The target is a zinc-binding alcohol dehydrogenase from the Terrabacteria group.

Target sequence: MAIFGQGVMGLAVTQLARLNGATVIAVDTMPRRLALVQELGAEYTLDANAFDAAQAIKALTNHRGADVSIEITGAYNALQSAVRAAAYNSRVVVAGFFQGDGRGVFLGEEFHHNRIQIIASQISGSAPRLAYRWDRLRLNQTIMQLQAQGRLKLTCLISHTFEAQQAAQALRLLDEHTADVVQVVLEF

Starting nanobody, numbered sequentially along the chain: QVQLVETGGGLVQAGGSLRLSCAASGSTFSIKLMGWFRQAPGKEREFVATIYRRGDLTYYADSVKGRFTISRDNGKNMVYLQMHSLKPEDTAIYYCAAQRGILTVEEEYYDYWGQGTQVTVSS

Folding the sequences together gives this model.
Amino acid sequence: MAIFGQGVMGLAVTQLARLNGATVIAVDTMPRRLALVQELGAEYTLDANAFDAAQAIKALTNHRGADVSIEITGAYNALQSAVRAAAYNSRVVVAGFFQGDGRGVFLGEEFHHNRIQIIASQISGSAPRLAYRWDRLRLNQTIMQLQAQGRLKLTCLISHTFEAQQAAQALRLLDEHTADVVQVVLEF
Amino acid sequence: QVQLVETGGGLVQAGGSLRLSCAASGSTFSIKLMGWFRQAPGKEREFVATIYRRGDLTYYADSVKGRFTISRDNGKNMVYLQMHSLKPEDTAIYYCAAQRGILTVEEEYYDYWGQGTQVTVSS
Repeated sequence: MAIFGQGVMGLAVTQLARLNGATVIAVDTMPRRLALVQELGAEYTLDANAFDAAQAIKALTNHRGADVSIEITGAYNALQSAVRAAAYNSRVVVAGFFQGDGRGVFLGEEFHHNRIQIIASQISGSAPRLAYRWDRLRLNQTIMQLQAQGRLKLTCLISHTFEAQQAAQALRLLDEHTADVVQVVLEF
Repeated sequence: QVQLVETGGGLVQAGGSLRLSCAASGSTFSIKLMGWFRQAPGKEREFVATIYRRGDLTYYADSVKGRFTISRDNGKNMVYLQMHSLKPEDTAIYYCAAQRGILTVEEEYYDYWGQGTQVTVSS
């Protein structure tokens, strides 16, 4: 499984994928996030600024590609890489939110030739195919149980904590030092 | 606790060839990437090439593509840098480096470093 984007959501998805028995190839451009996701169980971590992520994923999978690609960044160039990285007749699950035009996504290449599926993963509730067993209450209870059991680690994702009175400093950190940030928390 | 030892440095004329070797010893099982960096006099250390443990993923700096080839000997924990068509600007101390799992060119994520071997390319 290839997971594009190692912000808070990607770091959580990586842990959940490992709990489901997936081998995770984690992709990001920020080395601090790659170091953290390695500690959280990613088998491989890729700096997409250093490597063509799709070529690297294909090499790591004996040229087959990822059985599932998960795109979380909301960047169209990462979506294009996720499509290029996927195995024949495999799916790209889009959990990221995209703004603007879909520039840099080439549907006449690997998407077409490899019969790739692009599937939206919307935040609201369970997927319709799973709704007969899973609702929001069950999902929330399961996540809380995994955290209570120490099987899902969320507190280590907090990179910075500020007093609520220091909100301007927190926003300046997010704006000026993005590479050092995973999750900022304000305490009231 | 990994030790890296480089060999094969020396003086060569422009257009010549050298082969650098890196032997890894100690607790090497956890190493997933090995590679080469270089530092010319008065410059920052720069990435040259890297190879994944399985030998099927390689990456090169643009300045050496087509001239340098990185390879490894499976089971001996040896990595080689074959250098062809050497130029005076290739003059540097060449360092072997290793890391446990981040496929990156950023030197701060390489956990283990050799002492370096001098390569001097005369015009």

All structures here are computer models, and every binding outcome is predicted from them, not measured.

The first variant changes the binder's threonine 104 to tyrosine. This CDR3 threonine hydrogen-bonds to the target's Asp47. The replacement is predicted to loosen the binder's hold relative to the template, meaning the best design so far, here the starting nanobody. The model cannot place the variant reliably on the target. Tyrosine keeps a hydroxyl but carries it much farther from the backbone, probably too far for the same bond.

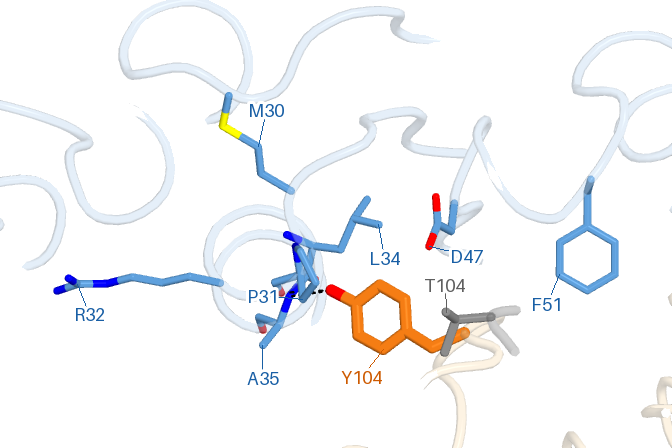
Threonine 104 to tyrosine near the target's Pro31, Asp47 and Phe51, with the old side chain gray, the new one orange and target residues blue. In every panel, a dashed line is a polar contact in that particular model; the description keeps to bonds found in a majority of the models.

Next, the binder's threonine 50 goes to arginine, at a CDR2 position with no consistent target contact. Given this replacement, the model expects diminished binding. No dependable complex emerges. A position without contacts may still have little room, and a long, charged arginine could crowd the nearby target surface.

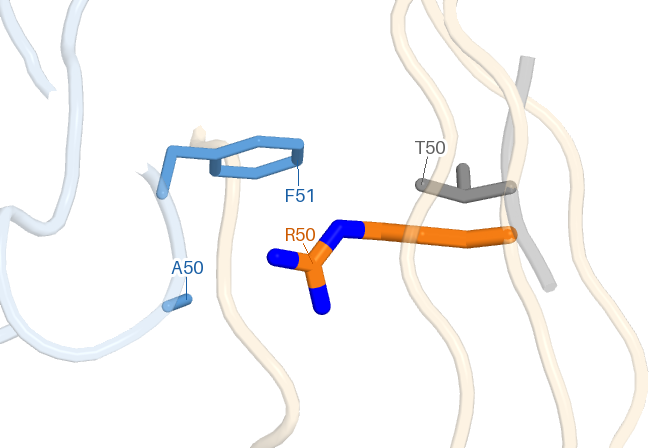
Threonine 50 to arginine, with the target's Ala50 and Phe51.

In CDR3, isoleucine 102 rests against Leu34 and Ala35 on a target helix. Swap isoleucine 102 to tryptophan and the nanobody ends up a weaker predicted binder. Its placement becomes uncertain. Both residues are hydrophobic, so the likely difficulty is fitting a large, rigid indole against the helix.

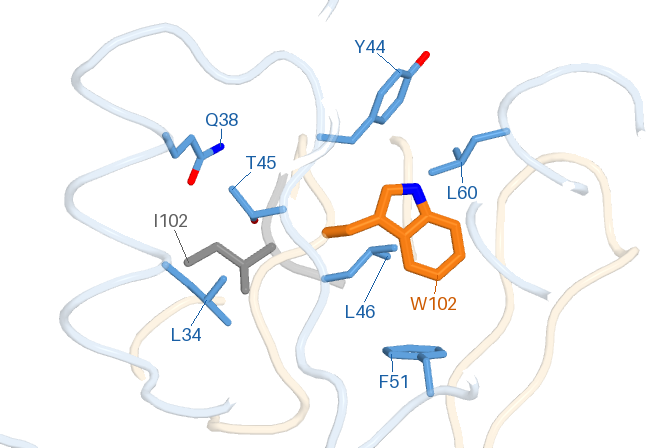
Isoleucine 102 to tryptophan, with target residues including Leu34, Gln38 and Thr45.

The following variant combines tyrosine 59 to methionine with threonine 104 to tyrosine. The binder's Tyr59, in CDR2, hydrogen-bonds to the backbone of target Ala50 and leans on Phe51, while its Thr104 bonds to target Asp47. The prediction is weakened binding relative to the template. There is no trustworthy model of the complex. Tyr104 was already unfavorable alone, so we learn little about methionine.

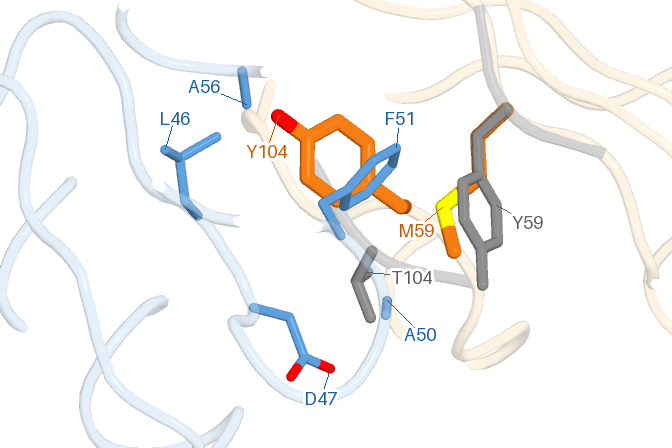
Tyrosine 59 to methionine and threonine 104 to tyrosine, laid onto the template's pose near target Asp47, Ala50 and Phe51.

Now take aspartate 56 to glutamate with tyrosine 59 to threonine. The binder's Asp56 only grazes target Ala59, and its Tyr59 engages target Ala50 and Phe51. Swapping in this pair is expected to make a much stronger binder, and it becomes the template.

Glu56 has no lasting contact. Thr59 keeps the hydrogen bond and the Phe51 contact, and also nestles against Ala50. Elsewhere, binder Leu33 and Leu57 reach target Phe51, and Ile102 reaches target Thr45, while binder Tyr52 leaves target Tyr44 and Gly101 loses its backbone bond to target Thr45. The smaller threonine may let the binder settle around Phe51, although neither replacement can be credited separately.

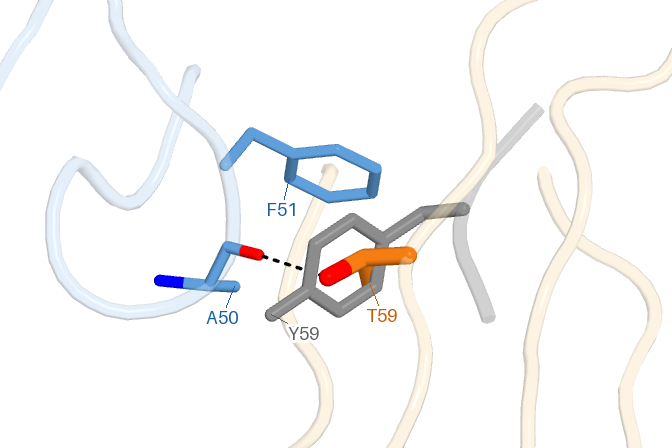
Tyrosine 59 to threonine, with the target's Ala50 and Phe51.

Glutamine 99 to leucine alters a CDR3 residue that makes no regular contact with the target. It leaves the predicted hold tighter, and Leu99 is carried forward. The leucine also stays clear of the target, but binder Leu103 gains a contact with target Leu60. The effect is presumably indirect, perhaps through the shape of the loop.

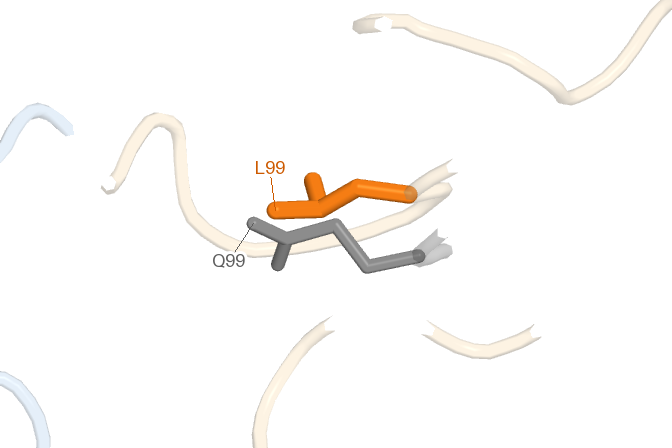
Glutamine 99 to leucine, with no target residue near enough to draw.

Two neighbors in CDR3 change together, isoleucine 102 to valine and leucine 103 to methionine. Ile102 lies against target Leu34 and Ala35. Leu103 touches target Leu46, Phe51 and Leu60, and its backbone hydrogen-bonds to the backbone of Thr45 and Asp47, on a target strand. Given these replacements, the model expects improved binding, and both enter the template.

Val102 retains the helix contacts, adds target Pro31 and forms a backbone hydrogen bond to target Gln38. Met103 preserves the strand pairing and the Leu46 and Leu60 contacts, but gives up Phe51. A compact valine and a flexible methionine may together seat the loop more snugly.

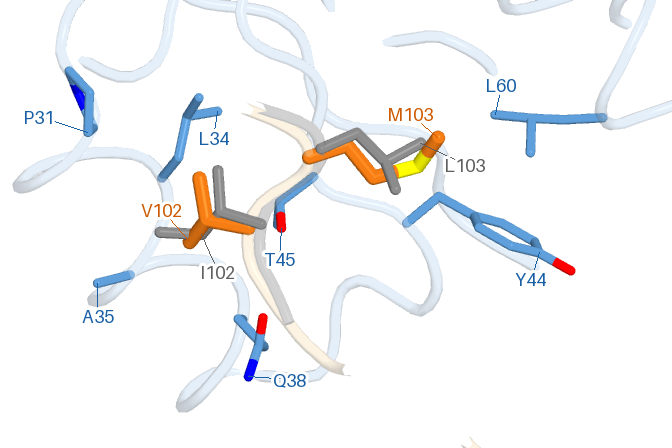
Isoleucine 102 to valine and leucine 103 to methionine, with target residues including Pro31, Leu34, Gln38 and Leu60.

Valine 102 to alanine shortens the side chain that covers target Pro31, Leu34 and Ala35. Make this swap and the nanobody ends up a far weaker predicted binder. Ala102 touches Leu34 but loses Pro31 and Ala35, and binder Thr50 loses a contact it has acquired with target Phe51. The backbone still bonds to target Gln38, and now to Thr45 too, which apparently cannot make up for the missing hydrophobic surface.

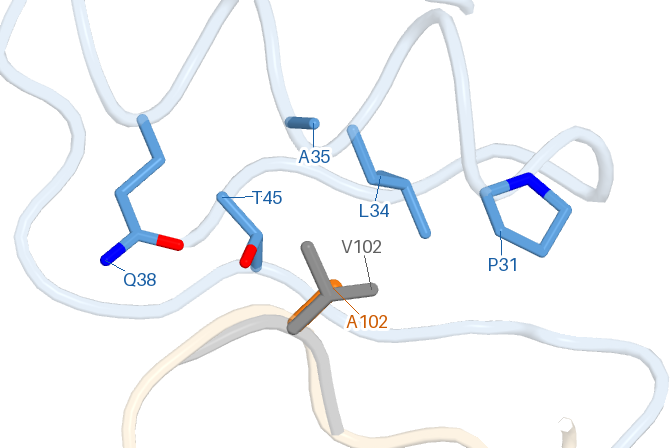
Valine 102 to alanine, with the target's Pro31, Leu34, Ala35, Gln38 and Thr45.

Back in CDR2, threonine 59 to arginine replaces the residue that bonds to the backbone of target Ala50 and touches both Ala50 and Phe51. Predicted binding is essentially unchanged, so the template keeps threonine. Arg59 maintains the hydrogen bond and the Phe51 contact, losing only the packing against Ala50. The position evidently has room for a long, flexible hydrogen-bond donor.

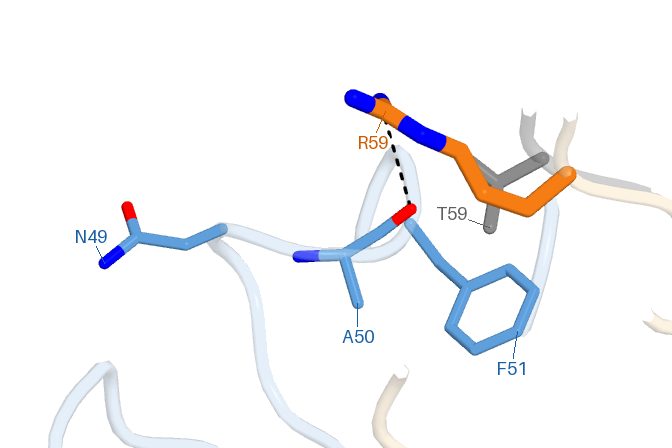
Threonine 59 to arginine, with the target's Asn49, Ala50 and Phe51.

Consider threonine 58 to proline together with threonine 59 to tyrosine. The binder's Thr58 just brushes target Phe51, and its Thr59 holds target Ala50 and Phe51. Swapping in the pair is expected to leave a much weaker binder. The model finds no convincing arrangement. Proline removes a backbone NH and may distort this stretch, while tyrosine undoes part of an earlier favorable pair. Either could be responsible.

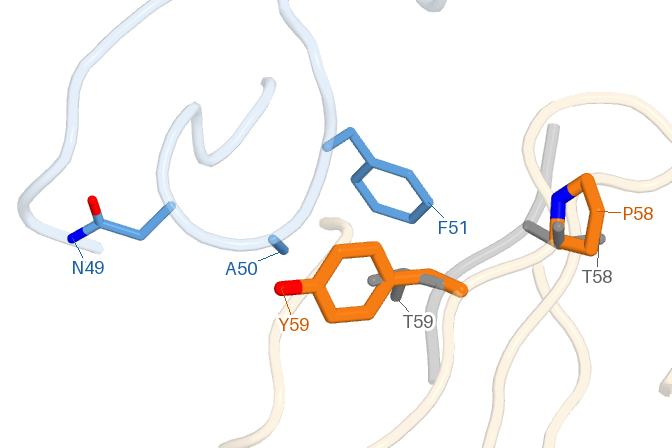
Threonine 58 to proline and threonine 59 to tyrosine, laid onto the template's pose beside target Asn49, Ala50 and Phe51.

Another variant pairs leucine 33 to phenylalanine with threonine 104 to alanine. Leu33, in CDR1, sits against target Phe51, and Thr104 both touches and hydrogen-bonds to target Asp47. The replacements leave the computed hold far looser. The binder's position is unresolved. Alanine has no hydroxyl to offer Asp47, and phenylalanine may crowd Phe51, but the two effects cannot be separated.

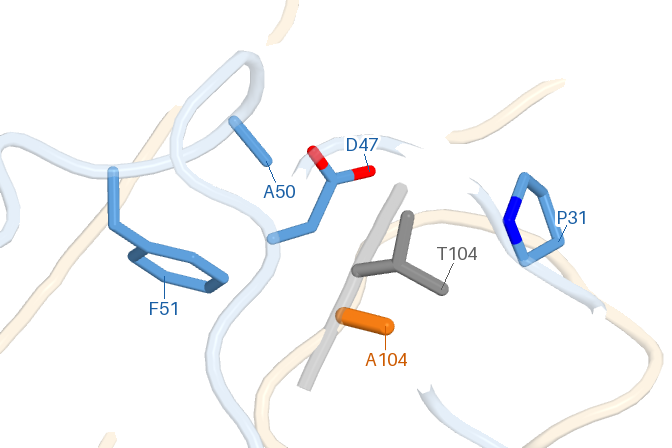
Threonine 104 to alanine, with the target's Pro31, Asp47, Ala50 and Phe51.

Leucine 33 to phenylalanine appears again, now with leucine 57 to glutamine. Both binder leucines touch target Phe51, and Leu57 also meets target Ala56. Given this pair, the model expects greatly diminished binding. Again it offers no reliable complex. Glutamine brings a polar amide to a nonpolar patch. Phe33 is shared with the previous variant, which makes it a suspect, though it is never tested alone.

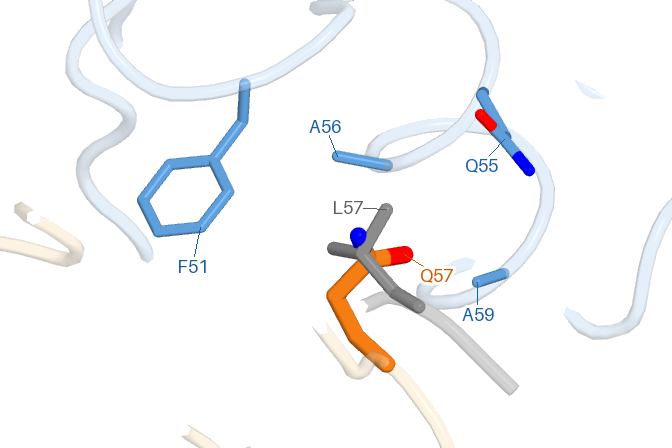
Leucine 57 to glutamine, with the target's Phe51, Gln55, Ala56 and Ala59.

Threonine 58 to arginine changes a binder residue in only glancing contact with target Phe51. Swap it in and the nanobody is predicted to bind much like the template, which stays as it is. Arg58 is just as marginal a contact, so its extra length and charge probably point toward solvent.

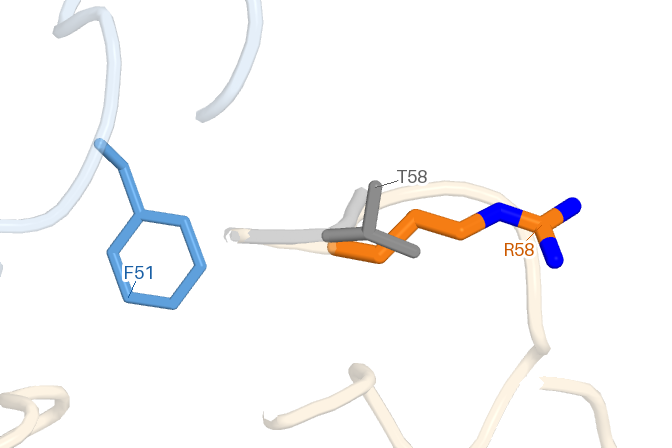
Threonine 58 to arginine, with the target's Phe51.

Threonine 50 to valine revisits a binder position that, in this template, touches target Phe51. The prediction is about the same binding, and threonine stays. Val50 makes the same contact. Valine is nearly threonine's shape, with a methyl for the hydroxyl, so this result and the earlier arginine suggest that size matters here more than hydrogen bonding.

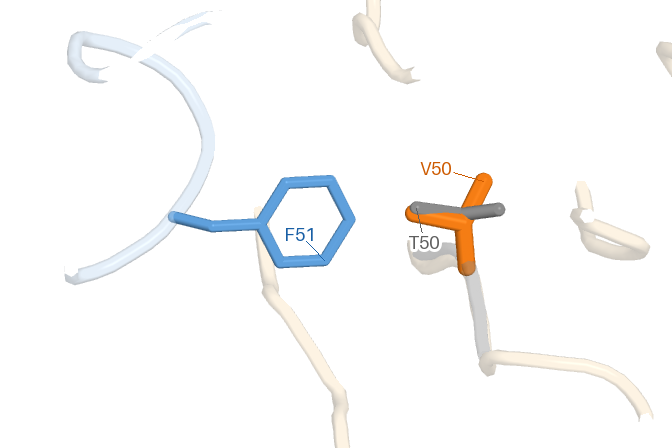
Threonine 50 to valine, with the target's Phe51.

Next come lysine 32 to methionine and threonine 59 to glutamine. The binder's Lys32, in CDR1, hydrogen-bonds to the backbone of target Glu43 and lies along Tyr44, while its Thr59 engages target Ala50 and Phe51. Swapping in both should, by the model, leave a much weaker binder. Its orientation on the target is uncertain. Methionine cannot donate lysine's hydrogen bond, a plausible cause since position 59 tolerates arginine, but glutamine may also contribute.

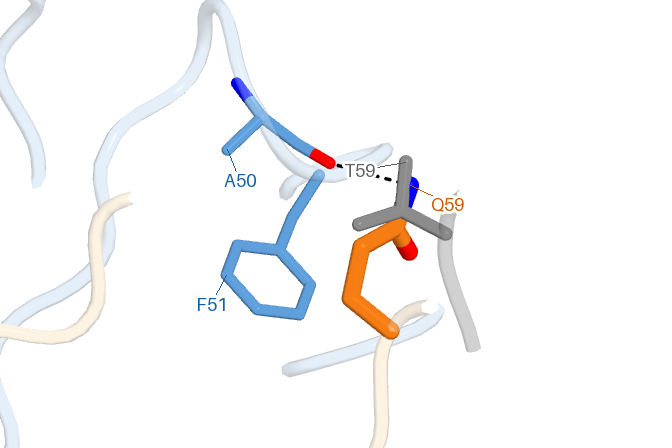
Threonine 59 to glutamine, with the target's Ala50 and Phe51.

Threonine 59 to histidine is then joined by valine 102 to leucine. The threonine contacts target Ala50 and Phe51, and the valine covers target Pro31, Leu34 and Ala35, with a backbone bond to Gln38. The pair leaves the predicted hold much looser. His59 keeps its bond and contact with Ala50 but loses Phe51. Leu102 touches Pro31, Leu34 and now Thr45, but loses Ala35 and the Gln38 bond. With both sites disturbed, the cost may be shared.

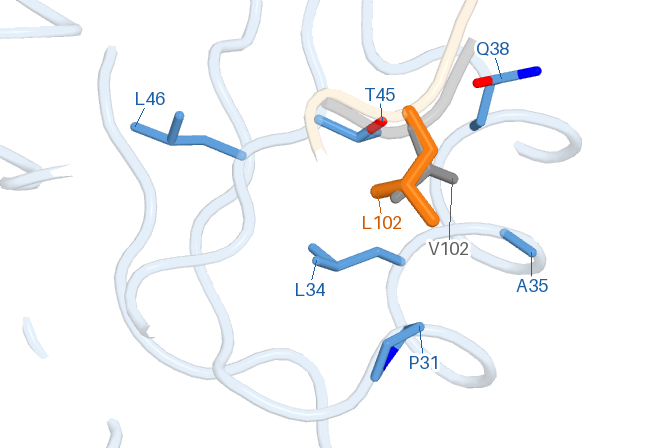
Valine 102 to leucine, with target residues including Pro31, Leu34, Ala35, Gln38 and Thr45.

Threonine 104 to histidine replaces the binder's hydrogen-bond partner for target Asp47. Given this replacement, the model expects sharply diminished binding. It cannot settle on a bound arrangement. Histidine can donate a hydrogen bond, yet it fares poorly, as tyrosine did, which suggests that a ring does not fit this site.

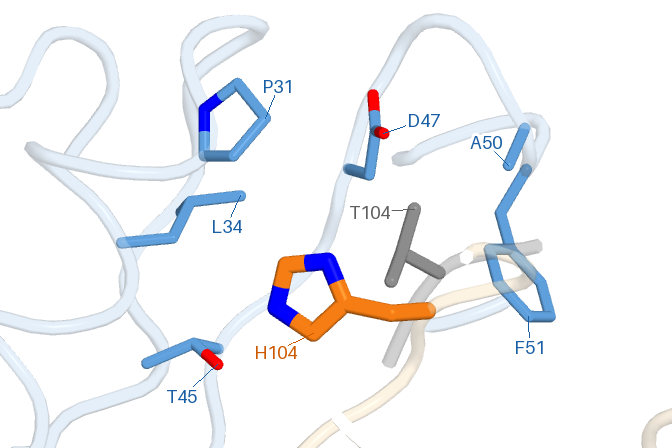
Threonine 104 to histidine, with target residues including Pro31, Asp47 and Phe51.

Now combine tyrosine 52 to histidine with valine 102 to phenylalanine. Tyr52, in CDR2, rests on target Leu60, and Val102 sits on the target helix from Pro31 to Gln38. Swap these in and the nanobody ends up a far weaker predicted binder.

His52 keeps Leu60 and adds target Tyr44, Phe102 keeps valine's contacts and adds target Thr45, and binder Met103 gains target Tyr44 and Phe51. However, binder Lys32 loses target Glu43 and Tyr44, and Leu33 loses Phe51. The replacements may shift the binder so that CDR1 pulls away. New contacts in one place do not guarantee a better interface.

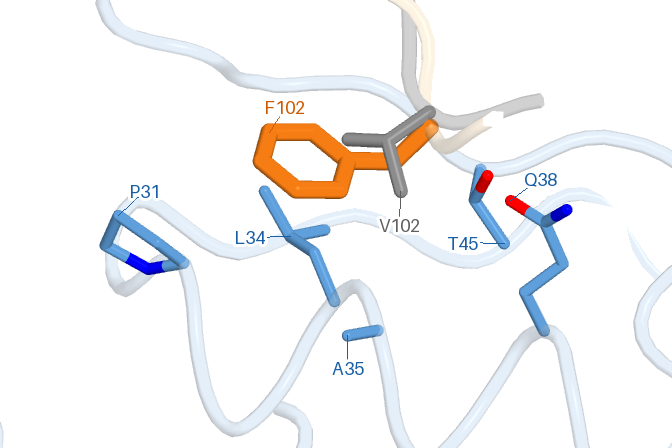
Valine 102 to phenylalanine, with the target's Pro31, Leu34, Ala35, Gln38 and Thr45.

The best design overall carries aspartate 56 to glutamate, tyrosine 59 to threonine, glutamine 99 to leucine, isoleucine 102 to valine and leucine 103 to methionine. It is predicted to bind far better than the starting nanobody, and its interface is modelled with confidence.

Final sequence: QVQLVETGGGLVQAGGSLRLSCAASGSTFSIKLMGWFRQAPGKEREFVATIYRRGELTTYADSVKGRFTISRDNGKNMVYLQMHSLKPEDTAIYYCAALRGVMTVEEEYYDYWGQGTQVTVSS

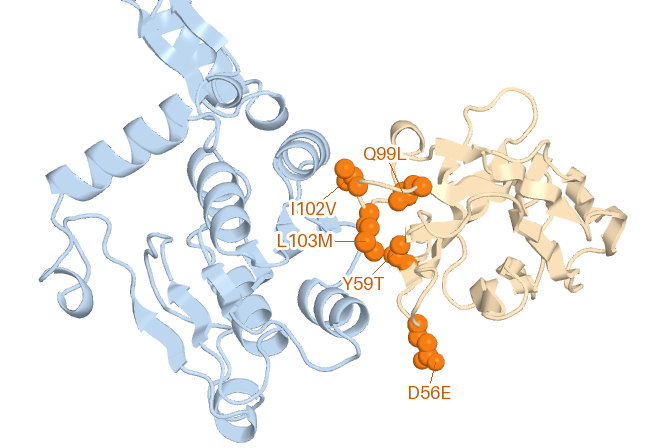
The whole final complex, with the target pale blue, the binder pale orange and side chains that differ from the start as orange spheres.

For this target, the predictions favor a CDR3 whose backbone pairs with the strand at target Thr45 and Asp47. Binder position 102 suits a compact, branched hydrophobic residue such as valine against the target helix. Position 103 suits a methionine reaching target Leu46 and Leu60, and position 104 a small hydrogen-bond donor, threonine, for Asp47. Binder Val105 and Tyr109 add contacts with target Ala50 and Pro31, though neither is varied.

Around target Phe51, the favored binder has leucines at 33 and 57, threonine or valine at 50, and threonine or arginine at 59 to bond to the backbone of target Ala50. It also keeps Lys32 against target Glu43 and Tyr44, and Tyr52 against target Leu60, although the evidence for 32, 33, 52 and 57 comes only from paired replacements. Leucine is preferred to glutamine at binder position 99, away from the target.

The predictions argue against rings at binder positions 102 and 104, alanine at 102 and arginine at 50, and more tentatively against phenylalanine at 33 and proline at 58. Overall, they favor modest side chains that fit closely and preserve the hydrogen bonds, over added bulk.